# Substitutions at a nanobody interface with a Bacillus DUF3775 protein

The starting design is a 116-residue nanobody that sits against helices and loops of a DUF3775 domain-containing protein from Bacillus, using all three CDRs and part of its framework.

Target: MLGEMNVILKGVIKLARDRRLFYEQLDKGDSGSSPQDIIDFSKSPEGQELAKKEELLENYLKELDFDTVKNIQTIMYLGRDKDYNKEDTPEEIYRKEREYFDSQGWNSQDIEINKIVEKAPLDKYLEDGLEILKITTLK

Starting design: QLQLVESGGGLVQAGGSMRLSCAASGTISNFFFGWHRQAPGKQRELVAKIIYDITGADDSVKGRFTISRDNTKNTVYLQMNSLKVEDTAVYYCAALSLRGGSALYWGQGTQVTVSS

The predicted pose of the binder on its target:
């Protein structure tokens, strides 16, 4: 379970980082002019490449069981919000965070996957969450 | 099919502040958003955009206008500070989805008039 989860998280982080680095290059490419308008973005080569990176990340998550998606989302929000008791053990931090989301209820798997895909910088949120949980992704 | 409705426009004195809202008819978490404006006799132009959680603003409004979103309320905002007469325009919200095929949606616009 830990080894399988580590491989999955490494895959999500890589896809998220590739997307972030690509988009960040687009922002720099707008220097010296007005920001690129979203009106025709979907038809541009850059928009199509970003759509492909979105699809890769989304499809990766769609292949996972729902419980795994819930774990990834829990780790993501832990890393983003950093709202935990610093005196808790890593196991207690994760259990409390996951139990909170379980108590609030989950939407459909597609909706919860969308929440993950939309986050930026997703790779950094996941890395921060793993650091809080003392989980090392193996290479 | 996403419907967008802008609100919050009106008359404001130069130097004042105003917040525009763009209410969506459904879940917005997978959309990119832009605020655009069209002044009389001019072409519609991008004012600010939000892609994921990354924001950008046109140089003419940078530091004065801030785009934000609240996915729990399915709403996007434009906070406009230090308003100038030149900001007078109809302001439009646009939403773009790149997943499941491309789709672009527009609101009907809200008038902002800045008086000297």

Every structure and outcome here comes from computation, and nothing was measured. Numbering is sequential along each chain, and residues belong to the nanobody unless marked as the target's.

Framework residues His36, Leu46 and Trp106 cover the target's Pro35–Ile39 stretch. In CDR1, Ser29 meets target Glu118 and Phe32 meets target Leu50. In CDR2, Tyr52 hydrogen-bonds to target Glu54, while CDR3 reaches from target Ile38 across to target Asn114.

## Design 1

Q: How does Leu98→Ala + Arg99→His compare with the starting design?

A: It ranks far lower, and no reliable pose emerges. In CDR3, Leu98 originally rests on target Ser42, Leu50 and Ala51, while Arg99 lies along target Glu54 and Glu58 and hydrogen-bonds to target Asn114. Losing hydrophobic bulk, positive charge beside acidic residues, or both may be responsible.

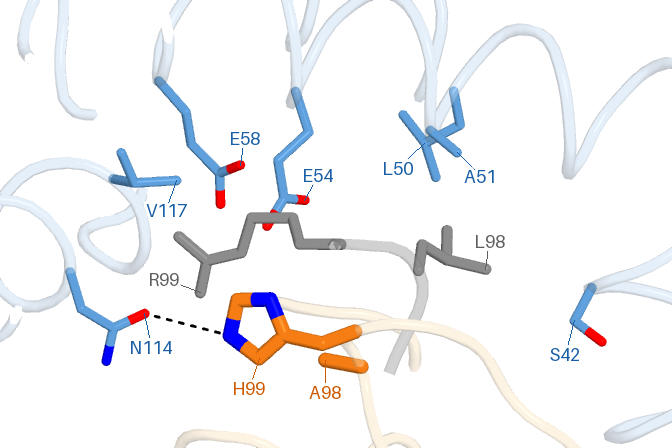
Leu98→Ala + Arg99→His near target Leu50, Glu54 and Glu58, with old side chains gray, new ones orange and target residues blue. These views use one predicted model apiece and draw its polar contacts as dashes; some don't hold up in repeat predictions, and the text doesn't count them.

## Design 2

Q: What follows from Asn30→His + Ser102→Gly?

A: The pair is predicted to improve binding. In CDR1, Asn30 only grazes target Asn114 and Glu118, whereas histidine hydrogen-bonds to target Glu58. CDR3 position 102 stays peripheral. The pose shifts, adding a backbone hydrogen bond between Asp53 and target Glu118 and a salt bridge between Arg99 and target Glu55. These polar links may explain the gain, and this design becomes the parent sequence, the basis for comparison.

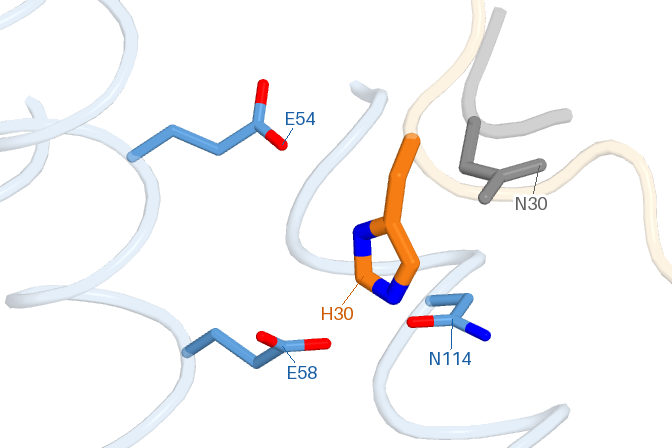
Asn30→His beside target Glu54, Glu58 and Asn114.

## Design 3

Q: How does Asp53→Gln + Gly102→Trp fare?

A: It underperforms in silico. Trp102 gains packing against target Phe41, Ser42, Gly47 and Ala51, but the nanobody moves. CDR2 position 53 loses its backbone bond to target Glu118 and its contact with target Lys119, and Arg69 loses a salt bridge to target Glu118. The added packing apparently cannot compensate.

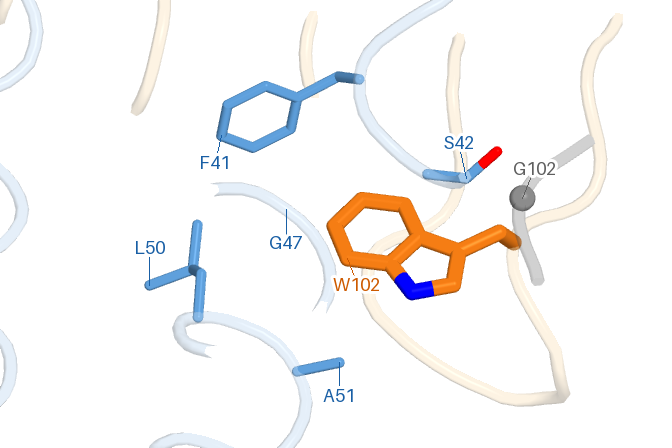
Gly102→Trp with target Phe41, Ser42, Gly47 and Ala51.

## Design 4

Q: What is the effect of Tyr52→Met + Gly102→Arg?

A: It is expected to reduce affinity sharply, and the complex cannot be modelled confidently. Tyr52 lies against target Arg19, Tyr23 and Glu118 and bonds to target Glu54. Methionine has neither its ring nor its hydroxyl, while arginine adds bulk and charge near target Lys43. Either could be costly.

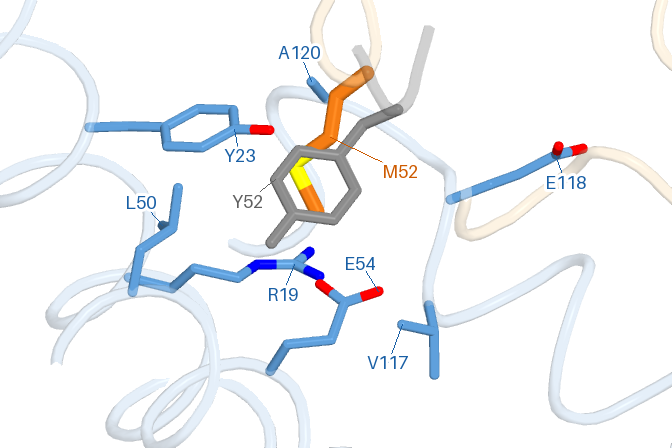
Tyr52→Met among target Arg19, Tyr23, Glu54 and Glu118.

## Design 5

Q: Where does Phe32→Ile + Asp53→Pro rank?

A: It ranks far lower than the parent sequence, with no dependable pose. Isoleucine replaces the ring touching target Leu50. Proline removes an amide hydrogen and constrains the backbone where it bonds to target Glu118. Both are plausible causes.

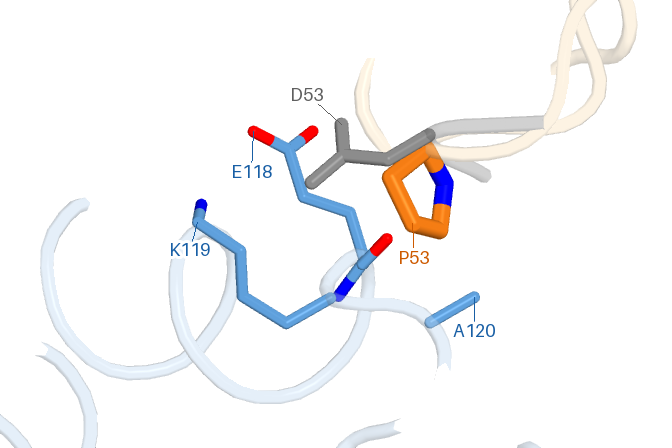
Asp53→Pro laid onto the parent's pose, near target Glu118, Lys119 and Ala120.

## Design 6

Q: What happens with His30→Gln + Leu104→Met?

A: The calculation strongly disfavors it and finds no convincing pose. Glutamine may not reproduce the His30 bond to target Glu58, and flexible methionine may fit target Pro35, Ile38 and Ile39 less well than CDR3's Leu104.

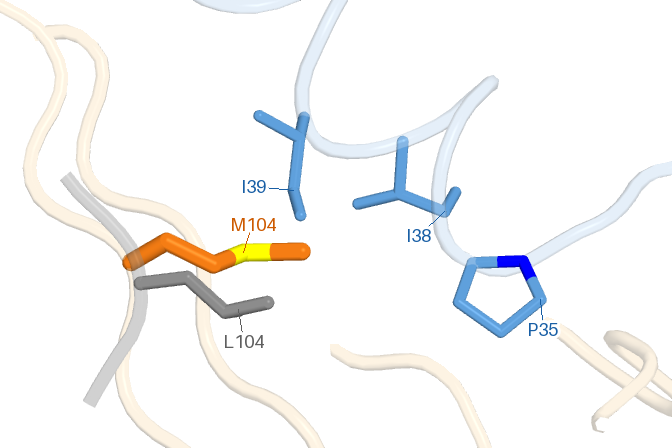
Leu104→Met beside target Pro35, Ile38 and Ile39.

## Design 7

Q: How does Ile54→Leu + Gly102→Tyr compare?

A: It is predicted to impair binding. In CDR2, Leu54 keeps target Tyr23 but trades target Ala120 for Glu24. Tyr102 reaches target Ser42 and bonds to the backbone of target Gln48. As with Trp102, the pose shifts and both Asp53 and Arg69 lose their bonds to target Glu118, suggesting that bulk at 102 displaces the nanobody.

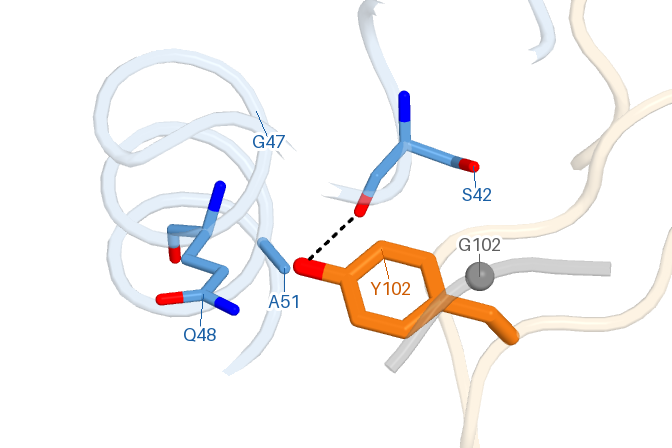
Gly102→Tyr with target Ser42, Gly47, Gln48 and Ala51.

## Design 8

Q: What comes of Asp53→Leu + Leu96→Asp + Gly101→Ile?

A: This design badly underperforms in silico and lacks a trustworthy pose. Asp96 puts charge where CDR3's leucine meets target Ile38 and Ser42, which is probably expensive. The other substitutions could disturb backbone bonds from Asp53 to target Glu118 and from Gly101 to target Lys43.

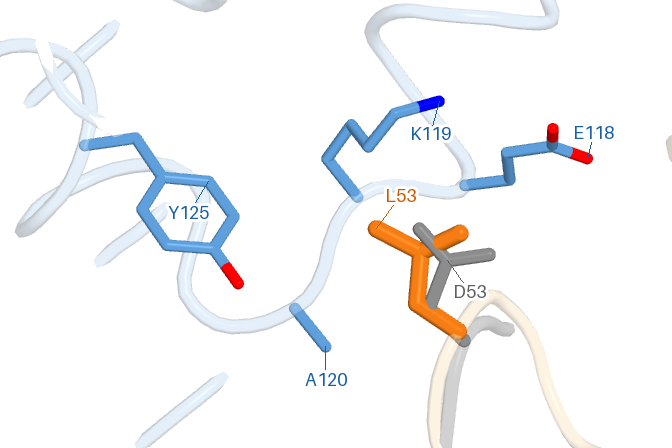
Asp53→Leu laid onto the parent's pose, near target Glu118, Lys119, Ala120 and Tyr125.

## Design 9

Q: What is predicted for Phe32→Gln + Asp53→Ser?

A: Affinity is expected to fall steeply, and the nanobody cannot be placed reliably. Polar glutamine is probably a poor partner for target Leu50, and serine removes the negative charge beside target Lys119. Their effects cannot be separated.

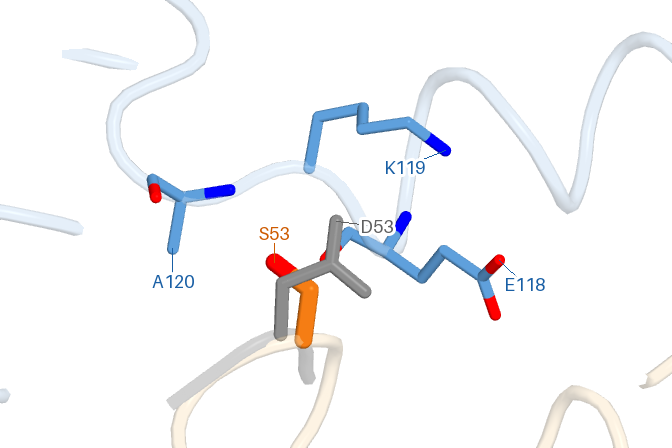
Asp53→Ser laid onto the parent's pose, beside target Glu118, Lys119 and Ala120.

## Design 10

Q: Where does Tyr52→Trp + Ala103→Thr land?

A: It ranks about level with the parent sequence, which is retained. Tryptophan preserves the bond to target Glu54 and extends to target Leu50 and Ala120. In CDR3, position 103 loses a faint contact with target Ser42, and Arg99 loses a salt bridge to target Glu54. Gains and losses may cancel.

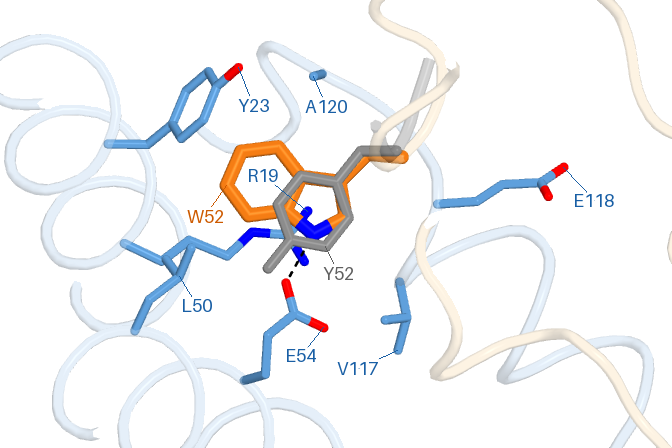
Tyr52→Trp among target Arg19, Tyr23, Leu50, Glu54 and Ala120.

## Design 11

Q: How does Ile51→Leu + Tyr52→Trp + Gly100→Ile fare?

A: It outperforms in silico and becomes the parent sequence. Two previously unengaged positions join the interface: CDR2's Leu51 meets target Tyr23, and CDR3's Ile100 lies on target Ala51, Lys52 and Glu55, bonding to the last through its backbone. Trp52 keeps the bond to target Glu54.

The pose shifts, and Ser29 now bonds to target Glu118 as Asp53 and Arg69 lose their bonds to it. Since Design 10 also has Trp52 without a gain, Leu51, Ile100 or the combination probably matters.

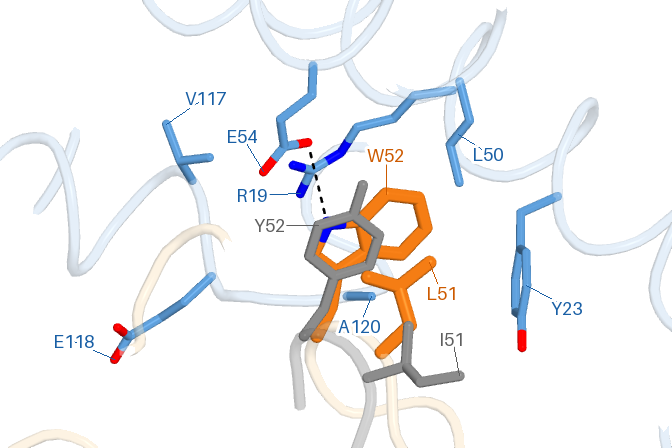
Ile51→Leu + Tyr52→Trp with target Arg19, Tyr23, Leu50 and Glu54.

## Design 12

Q: What does Ala57→Leu + Ile100→Arg + Gly101→His do?

A: It is disfavored by the calculation. Neither new CDR3 residue holds a steady contact, so the Ile100 packing and the Gly101 backbone bond to target Gln48 disappear. His30 also loses target Glu58. CDR2 position 57 still only brushes target Pro35, making the CDR3 changes the likelier cause.

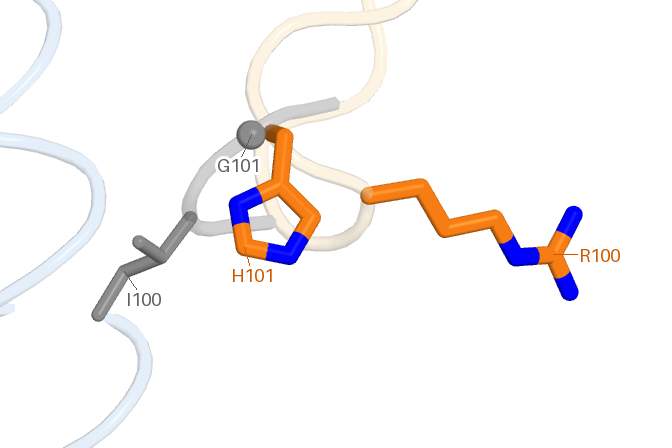
Ile100→Arg + Gly101→His, with the parent laid onto the new pose and no target residue near enough to draw.

## Design 13

Q: What is the outcome of Ser29→Leu + Ala57→Val?

A: Binding is predicted to be severely impaired. Leu29 still touches target Asn114, but its side chain cannot hydrogen-bond to target Glu118. Position 57 loses its light contact with target Pro35. The framework also gives up the His36 bond to target Asp37 and Leu46 packing on target Pro35, so the damage seems to spread.

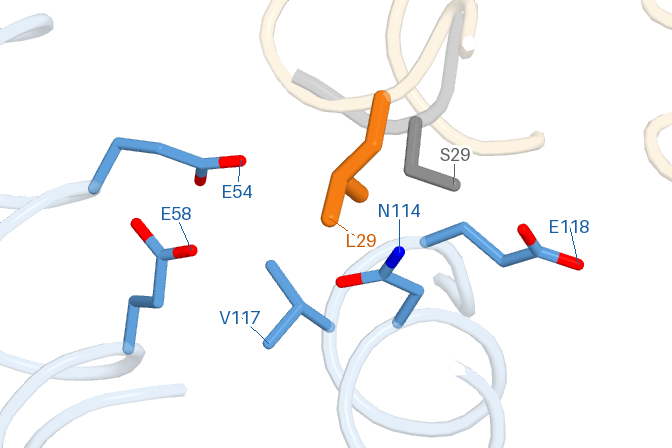
Ser29→Leu near target Asn114, Val117 and Glu118.

## Design 14

Q: How does Ser29→Asp + Phe32→Tyr rank?

A: It ranks much lower, without a credible pose. Aspartate replaces a hydrogen-bond donor with a charge that probably repels target Glu118. Phe32 now sits among target Tyr23, Ile38 and Phe41, where an added hydroxyl may be hard to bury.

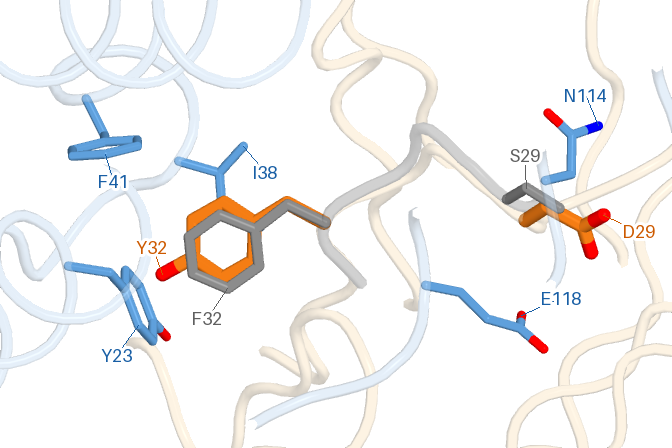
Ser29→Asp + Phe32→Tyr with target Tyr23, Ile38, Phe41, Asn114 and Glu118.

## Design 15

Q: What follows from Ser29→Thr + Asp53→Glu?

A: The pair is expected to enhance affinity and is carried into the parent sequence. Threonine keeps the bond to target Glu118 and adds packing against it. The longer Glu53 rests on target Lys119, which Asp53 only skims in the preceding pose. His30 trades a bond to target Asn114 for one to target Glu54. Either substitution may contribute by extending contact while preserving chemistry.

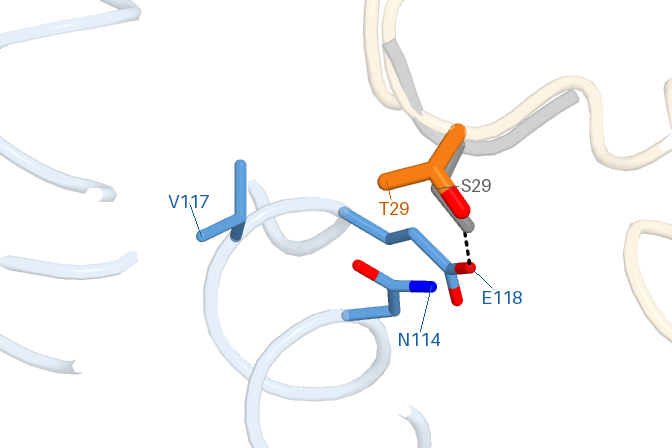
Ser29→Thr beside target Asn114, Val117 and Glu118.

## Design 16

Q: What is the effect of Gly56→Ser + Ala57→Tyr?

A: Predicted binding is essentially unchanged, so the parent sequence stays. Unlike glycine, Ser56 in CDR2 bonds to target Asp27 and contacts target Pro35, which position 57 still hardly reaches. Ile100 loses target Ala51, perhaps offsetting the gain.

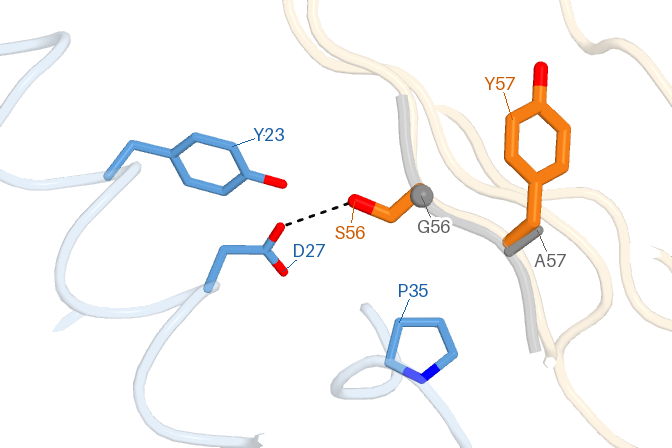
Gly56→Ser + Ala57→Tyr near target Tyr23, Asp27 and Pro35.

## What the predictions favor

Design 15 is the best overall and ranks far higher than the start. It carries Ser29→Thr + Asn30→His + Ile51→Leu + Tyr52→Trp + Asp53→Glu + Gly100→Ile + Ser102→Gly.

Final design: QLQLVESGGGLVQAGGSMRLSCAASGTITHFFFGWHRQAPGKQRELVAKILWEITGADDSVKGRFTISRDNTKNTVYLQMNSLKVEDTAVYYCAALSLRIGGALYWGQGTQVTVSS

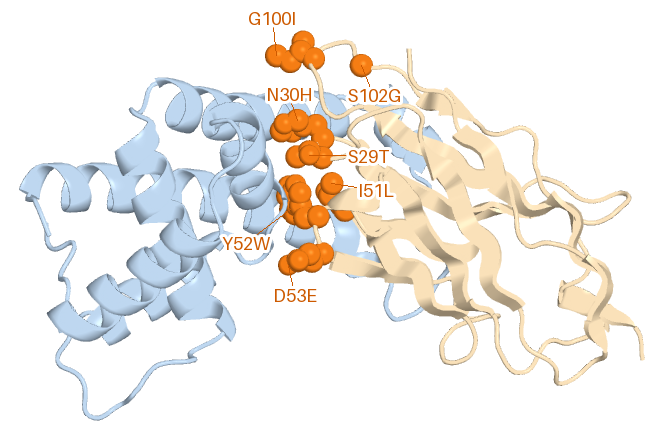
The whole final complex, with the target pale blue, the nanobody pale orange and side chains that differ from the start as orange spheres.

Because substitutions come in groups, single-position preferences are inferences. Facing the target's acidic Glu54, Glu58 and Glu118, the predictions favor hydrogen-bond donors and positive charge: a small hydroxyl side chain at 29, histidine at 30, tryptophan or tyrosine at 52 and arginine at 99. Position 53 appears to prefer an acid beside target Lys119, while Lys49 pairs with target Asp27 and Asp30.

Much of the remaining interface is hydrophobic. Phe32, Leu51 and Ile54 gather around target Tyr23, and Leu96, Leu104 and Trp106 cover target Ile38, Ile39 and Phe41. Leu98 and Ile100 lie along the target helix from Leu50 to Glu55.

The predictions disfavor designs that replace Phe32, remove the hydroxyl at 29 or the acid at 53, put charge at 96 or 100, or enlarge the glycines at 101 and 102. They favor added contacts that leave the nanobody well anchored to the target's acidic patch.